Minibinder designs against the GNL1 SEC7 domain

The target was the SEC7 domain of the ARF guanine-nucleotide exchange factor GNL1 from Arabidopsis thaliana.

Target sequence: FVRKVKHIKKKLMLGADRFNRDPNKGLQYLQGVHLLPEKLDPKSVACFFRYTCGLDKNVMGDFLGNHDQFCIQVLHEFAKTFDFQNMNLATALRLFVGTFKLSGEAQKIHRVLEAFSERYYEQSPHILIDKDAAFVLAYSIILLNTDQHNAQVKTRMTEEDFIRNNRTINGGADLPREYLSEIYHSIRHS

Starting binder sequence: GVENMTRRERLVLRNILYYILYILENVILYLDDMSDDISDEEKEKIKEEIREIMAEIEEFIKKLV

Here is the predicted structure of the unmutated complex.
């Protein structure tokens, strides 16, 4: 058993190294050593991304953010590997986007937030009316976080600004003020 | 137009426009710290132009609600 685990870890490490240089060749290597199926499926690739050490976050981010339909399917399966139960949306979003490099390109951000919001809503439907509310809130958090790291900002977005910016996002209703306040302060104290 | 946008698209655009207003407010504040190469009269003219743009953005945001 220990010898099998050690052998598998070696193959994964070699696969990760090849993936970082050329994603297609890395995936092909893993298929050749029977760690990925001969007919490649999005779930298997998502599990490889989620549980393999040593993957380059930029290479992963480029793959997960790609407009190619297979890559979009991998992104959604990748999001399904996360457990967001009992997390506010800001905590969950930080966990998710911390695993790969999120590009600043608008279309890639939208695709990533689509997958995130769908998974988050599946696990926390009581607070949010639908996944679109989750999407809009996640986008608002991305914008607030951008402000956090800008040294040239003279004034920072206030808690009241953040609450105002998120009015009516929950299907025409407001999210609880305390929920938005918790999110705001978790971003500002991180 | 706005009438062709989904609710999610309108709300995301509203968030972007709020962020732009926030950026523009910071630019106005930055103008007060600029070097003496720009006169106080020119600084105030630039600020007023920015405030006019901000007012237009604020009016447009009302259409997204």
């Amino acid at each position: 058993f220990v010898r099998k685990v050690k052998h598998i870890k070696k193959k994964l490490m070699l696969g990760a190294d090849r993936f970082n240089r050329d994603p297609n060749k890395g995936l092909q290597y893993l298929q050749g050593v029977h760690l990925l199926p001969e007919k490649l499926d999005p779930k298997s690739v998502a599990c490889f991304f989620r549980y393999t050490c040593g993957l380059d976050k930029n290479v992963m981010g480029d793959f997960l953010g790609n407009h190619d339909q297979f890559c979009i399917q991998v992104l959604h399966e990748f999001a399904k590997t996360f457990d967001f139960q009992n997390m506010n949306l800001a905590t969950a979003l930080r966990l998710f986007v911390g695993t790969f490099k999120l590009s600043g390109e608008a279309q890639k951000i939208h695709r990533v937030l689509e997958a995130f919001s769908e998974r988050y809503y599946e696990q926390s439907p009581h607070i949010l009316i639908d996944k679109d509310a989750a999407f809009v809130l996640a986008y608002s958090i991305i914008l607030l976080n951008t402000d956090q790291h800008n040294a040239q900002v003279k004034t920072r977005m206030t808690e009241e600004d953040f609450i105002r910016n998120n009015r009516t996002i929950n299907g025409g209703a407001d999210l609880p003020r305390e929920y938005l306040s918790e999110i705001y302060h978790s971003i500002r104290h991180s | 137009g706005v009438e062709n946008m989904t609710r999610r698209e309108r709300l995301v655009l509203r968030n972007i426009l709020y962020y732009i207003l926030y950026i523009l407010e910071n630019v106005i504040l930055y103008l007060d710290d600029m070097s003496d190469d720009i006169s106080d009269e020119e600084k105030e003219k630039i600020k007023e132009e920015i405030r006019e743009i901000m007012a237009e953005i604020e009016e447009f945001i009302k259409k997204l609600v």

All structures and outcomes here were computed predictions, not experimental measurements.

1. N15Q, D40E and I50V made for a binder predicted to be about as good as the starting baseline. Binder Asn15 had only grazed the target, whereas the longer Gln15 packed against target Val136 and Ser140 and hydrogen-bonded to Asn166 and the Asn165 backbone. Binder Arg14 lost its own bond to that backbone, perhaps offsetting the gain. The other edits lay in helix 2, without lasting target contact. The baseline stayed.

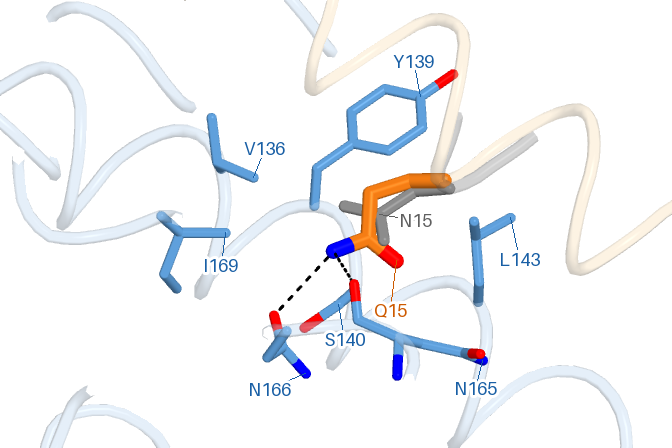
N15Q beside target Val136, Ser140, Asn165 and Asn166, with the old side chain gray, the new one orange and target residues blue. In every panel, a dashed line is a polar contact in that particular model; the discussion ignores those that don't recur across predictions.

2. Swapping in Y18E, Y19F and Y30H, all in helix 1, left a weaker predicted binder. Binder Glu18 formed a salt bridge with target Arg167 but gave up the tyrosine's packing against Arg164. Binder Phe19 kept the contacts with target Leu143 and Met157, and binder His30 met target Lys154. Lost aromatic surface at position 18, along with hydrogen bonds lost elsewhere, may have outweighed the new charge pair. No edit was kept.

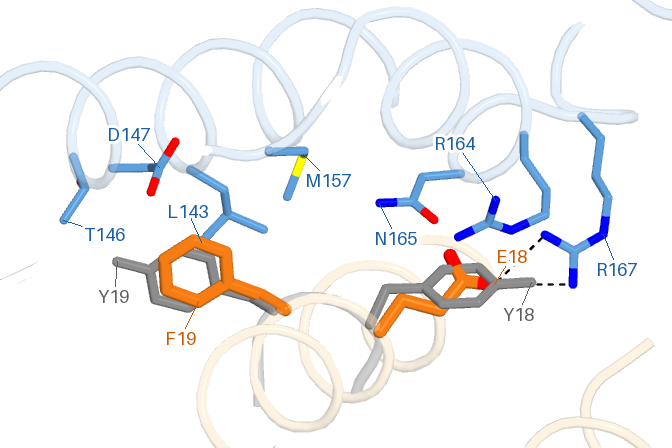
Y19F and Y18E with target Leu143, Met157, Arg164 and Arg167.

3. With R10K, N15Q and Y30D, the complex was predicted to form slightly more readily. Binder Gln15 again reached target Val136, Ser140, Asn165 and Asn166, while position 10 stayed out of steady contact. Binder Asp30 rested against target Lys154, a plausible place for a negative charge. Since N15Q had brought no net gain in design 1, it could not take sole credit. This design became the baseline.

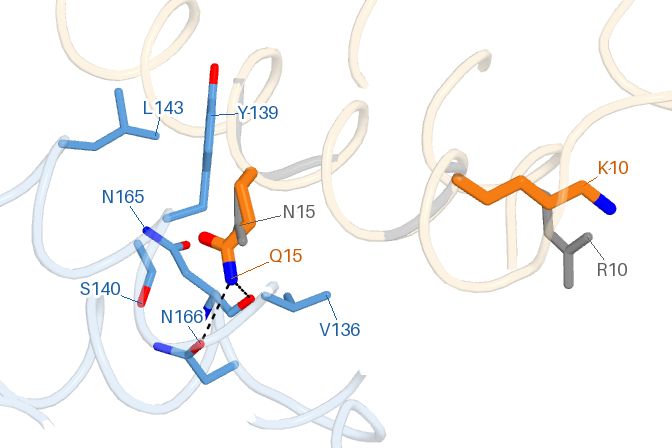
N15Q and R10K, shown with target Val136, Ser140, Asn165 and Asn166.

4. Predicted affinity after R7S, I16W and Y19N was greatly reduced. Binder Ser7 lost the arginine's hydrogen bond to the target Thr168 backbone, and the small, polar Asn19 lost the tyrosine's packing against target Leu143. Binder Trp16 added a hydrogen bond to target Tyr139, apparently too little to make up for the shortened side chains. The edits were dropped.

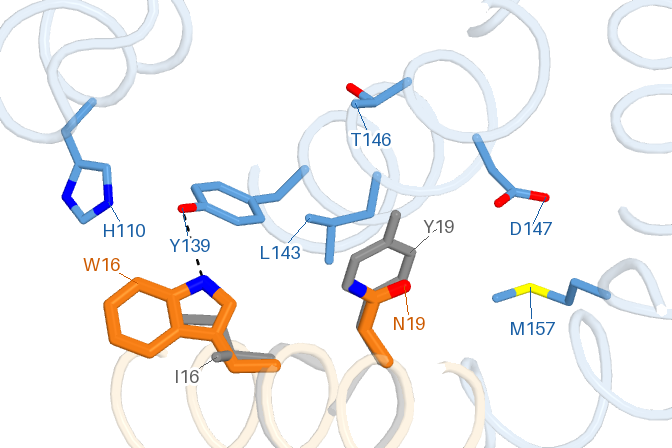
I16W and Y19N with target Tyr139, Leu143 and Met157.

5. The complex bearing Q15S, Y18W and Y19F was modelled as about as tight as the baseline. Binder Ser15 lost the glutamine's hydrogen bonds. Binder Trp18 still lay against target Arg164 and Asn165, however, and binder Phe19 covered target Leu143, Thr146 and Met157. Aromatic packing may have compensated, or the lost bonds may have mattered little here. The baseline was retained.

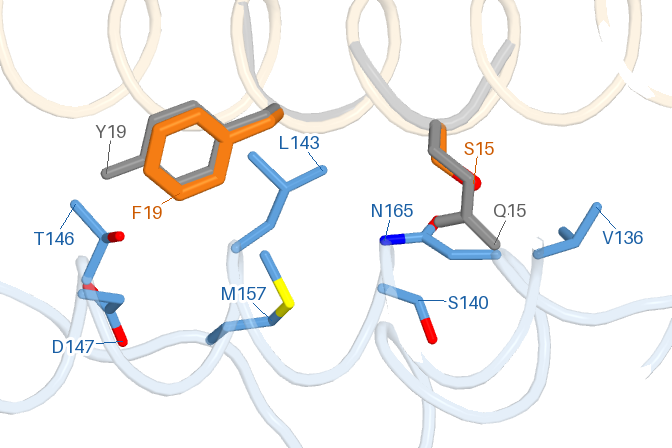
Q15S and Y19F with target Ser140, Leu143, Thr146 and Met157.

6. What L11W, R14Y and L29Q produced was far weaker predicted binding. The binder could not be placed reliably, so its new contacts were unknown. In the baseline, binder Leu11 sat against target Val136 and Ile169, binder Arg14 hydrogen-bonded to the target loop at Arg167 and Thr168, and binder Leu29 touched target Thr155. Tryptophan may have been too bulky, or tyrosine unable to replace arginine's bonds. Nothing was carried forward.

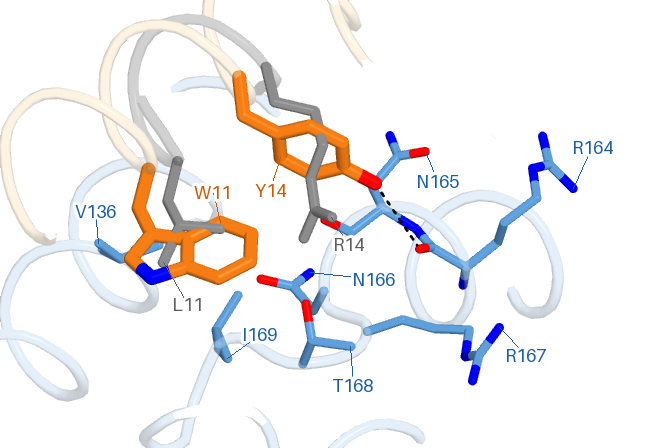
L11W and R14Y with target Val136, Arg167, Thr168 and Ile169.

7. R8Y, V12M and I16L made for a far worse binder in the prediction. Binder Tyr8 still packed against target Asp132 and Phe135 but, being neutral, lost the salt bridges to Glu114 and Asp132, a likely cost. Binder Met12 added contact with target Val136, while binder Leu16 only brushed target Tyr139, where isoleucine had packed. The baseline stood.

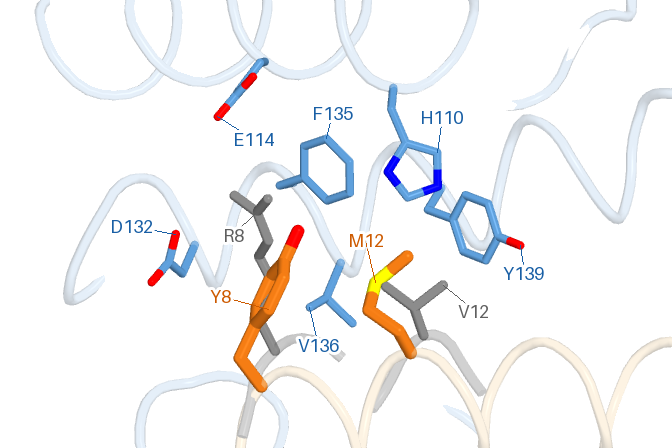
R8Y and V12M with target Glu114, Asp132, Phe135 and Tyr139.

8. Swapping in R8F, R14S and D30F left the binder with much weaker expected binding. An aromatic ring at binder position 8 again forfeited the salt bridges to target Glu114 and Asp132. Binder Ser14 no longer reached target Arg167 and Thr168, and binder Phe30 scarcely met target Lys154. Together with design 7, this suggested that the acidic patch needed a positive partner. The edits were discarded.

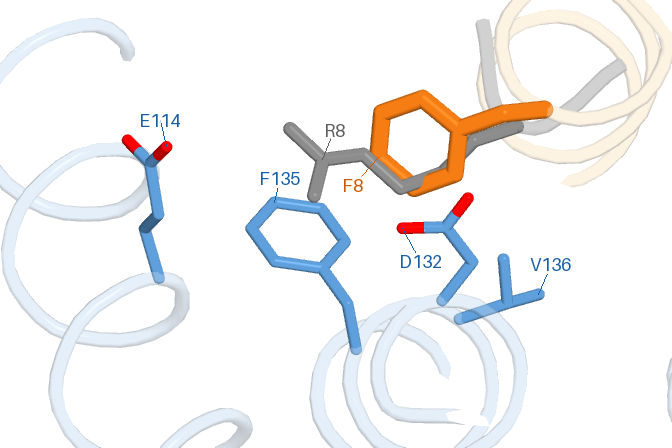
R8F with target Glu114, Asp132, Phe135 and Val136.

9. Once the binder carried R14Y, Y19L and N26R, its complex was predicted to form far less readily. No dependable binding geometry emerged to explain why. The edits replaced binder Arg14, which had bonded to target Arg167 and Thr168, the ring lying against target Leu143, and binder Asn26, whose short amide had bonded to the backbone of target Lys154 and Thr155. The baseline was unchanged.

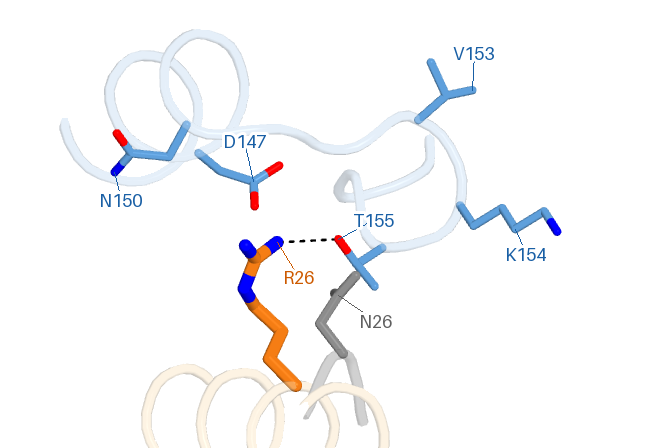
N26R with target Val153, Lys154 and Thr155.

10. Computed affinity after I20V, Y22Q and D30Y improved. Binder Gln22 kept the tyrosine's bond to the target Thr155 backbone and its packing against Arg156 and Met157, but let go of Asp147. Binder Tyr19 now packed against that aspartate, binder Gln15 bonded to target Ser140, and binder Asn26 touched target Val153. The slimmer glutamine may have let the helix settle, though no edit was isolated. Binder Val20 made no stable contact, and Tyr30 stayed against target Lys154. This design became the baseline.

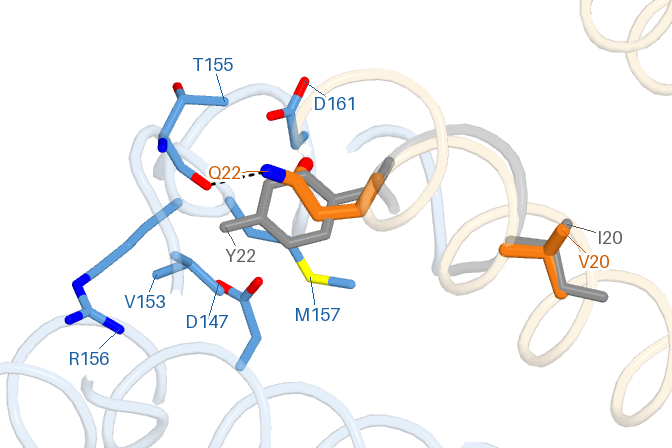
Y22Q and I20V, shown with target Asp147, Thr155, Arg156 and Met157.

11. The complex bearing R7S, Y18Q and N26E was predicted to be far looser than the baseline. As in design 4, binder Ser7 lost hold of target Thr168, and as in design 2, removing the ring at binder position 18 cost the packing against target Arg164. Binder Glu26 preserved the backbone bonds to target Lys154 and Thr155, making the other edits likelier causes. None was kept.

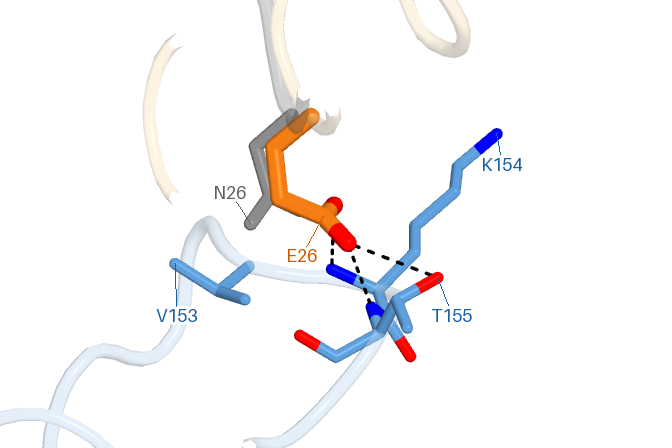
N26E with target Val153, Lys154 and Thr155.

12. What L11W, V12I and R14H produced was much weaker modelled binding. The binder's placement was too uncertain to read contacts from. Binder Val12 had lain against target Phe135 and Tyr139, next to Leu11 on target Val136 and Ile169, so larger side chains may have crowded this hydrophobic patch. As in design 6, that could not be separated from losing binder Arg14. The baseline remained.

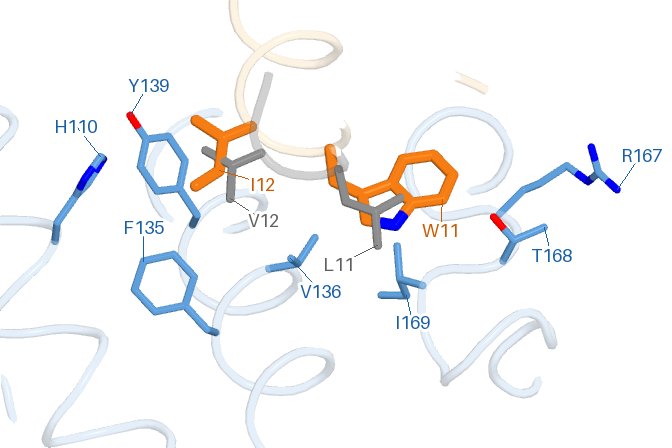
L11W and V12I with target Phe135, Val136, Tyr139 and Ile169.

13. V12L, I16L and N26S made for a far poorer predicted binder. Binder Leu12 added contact with target Val136, and binder Ser26 kept the backbone bonds to target Lys154 and Thr155. Binder Leu16, however, largely lost target Tyr139, and binder Gln15 stopped packing against target Val136 and Asn165. The resemblance to design 7 suggested that side-chain shape at positions 12 and 16 mattered beyond hydrophobicity. The edits were dropped.

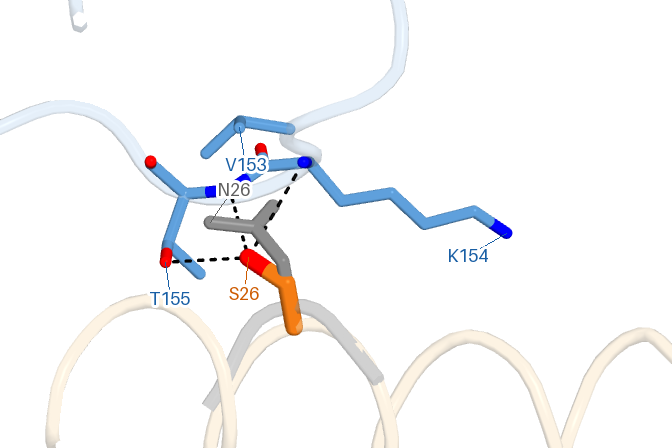
N26S with target Val153, Lys154 and Thr155.

14. Swapping in Q15N, V20I and Q22Y, all reversions to starting residues, left a far weaker predicted binder. The shorter binder Asn15 lost the bonds to target Ser140, Asn165 and Asn166. Binder Tyr22 regained target Asp147, but binder Tyr19 lost it, and binder Asn26 lost target Val153. The glutamines may have worked best together, although position 20 also changed. The baseline held.

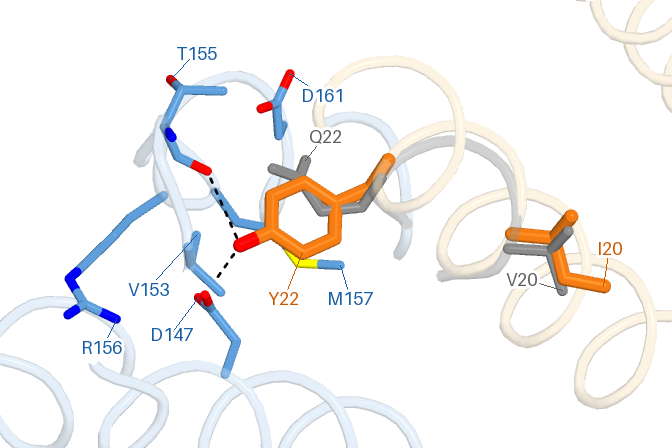
Q22Y and V20I, shown with target Asp147, Val153, Arg156 and Met157.

15. With Q15P, Y19F and V27I, the complex was expected to form much less readily. Binder Pro15 touched target Leu143 but made none of the glutamine's hydrogen bonds. Binder Phe19 still packed against target Leu143 and Asp147, and position 27 remained off the interface. Because design 5 had tolerated both Ser15 and Phe19, proline's tendency to disrupt helices was a plausible cause. No edit was adopted.

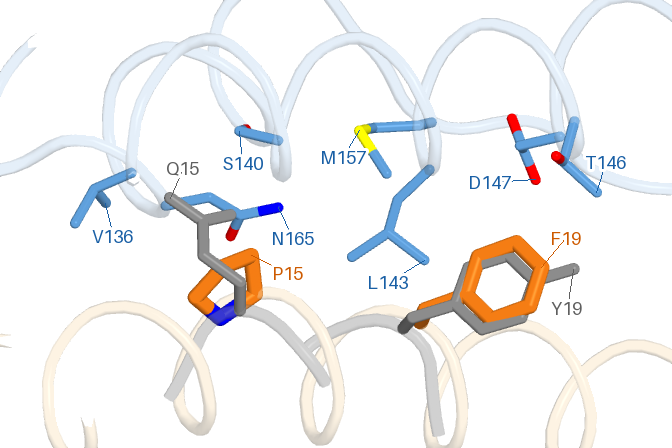
Q15P and Y19F with target Ser140, Leu143, Asp147 and Asn165.

16. Predicted affinity after E25K, Y30D and I46A improved slightly. Binder Asp30 replaced the tyrosine's packing against target Lys154 with a salt bridge, which may explain the gain. Binder Lys25, like the glutamate before it, only skimmed target Thr155, and position 46 in helix 2 had no persistent target contact. The edits were kept.

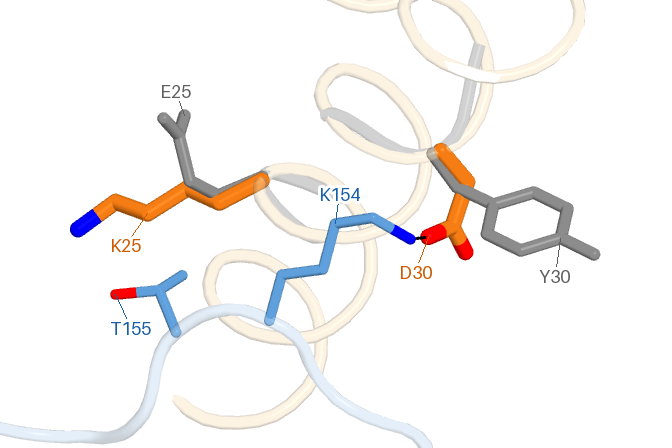
Y30D and E25K with target Lys154 and Thr155.

Design 16 was the best overall, carrying R10K, N15Q, I20V, Y22Q, E25K, Y30D and I46A. It was predicted to bind far better than the start, with a confidently modelled interface.

Final binder sequence: GVENMTRREKLVLRQILYYVLQILKNVILDLDDMSDDISDEEKEKAKEEIREIMAEIEEFIKKLV

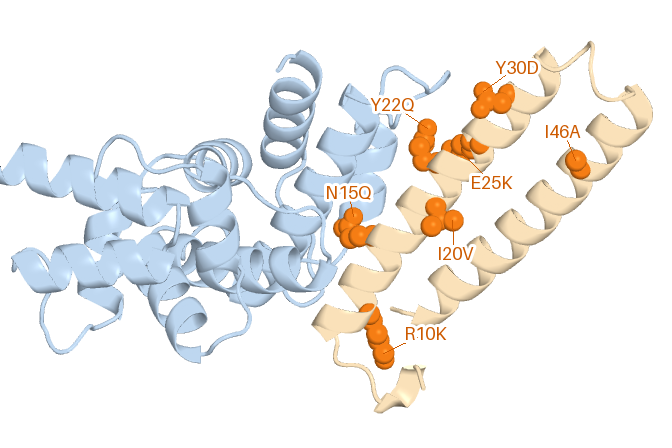
The whole final complex, with the target pale blue, the binder pale orange and side chains that differ from the start as orange spheres.

The predictions favored an interface carried by binder helix 1, though the grouped edits made each position's preference an inference. At one end, they favored Arg7 and Arg14 for hydrogen bonds around target Arg167 and Thr168, and Arg8 for salt bridges to target Glu114 and Asp132. The modestly sized binder Leu11, Val12 and Ile16 suited the hydrophobic patch of target Phe135, Val136, Tyr139 and Ile169.

Further along, they favored binder Gln15 reaching target Ser140, Asn165 and Asn166, and aromatic rings at binder positions 18 and 19 against target Arg164 and Leu143, respectively. The binder amides Gln22 and Asn26 suited the target loop backbone around Thr155, with binder Leu29 packing alongside and binder Asp30 and Asp33 pairing with target Lys154, although tyrosine also served at position 30. The predictions disfavored designs that replaced the interface arginines, enlarged positions 11 or 12, changed Ile16, removed the ring at 18 or 19, or put proline at 15.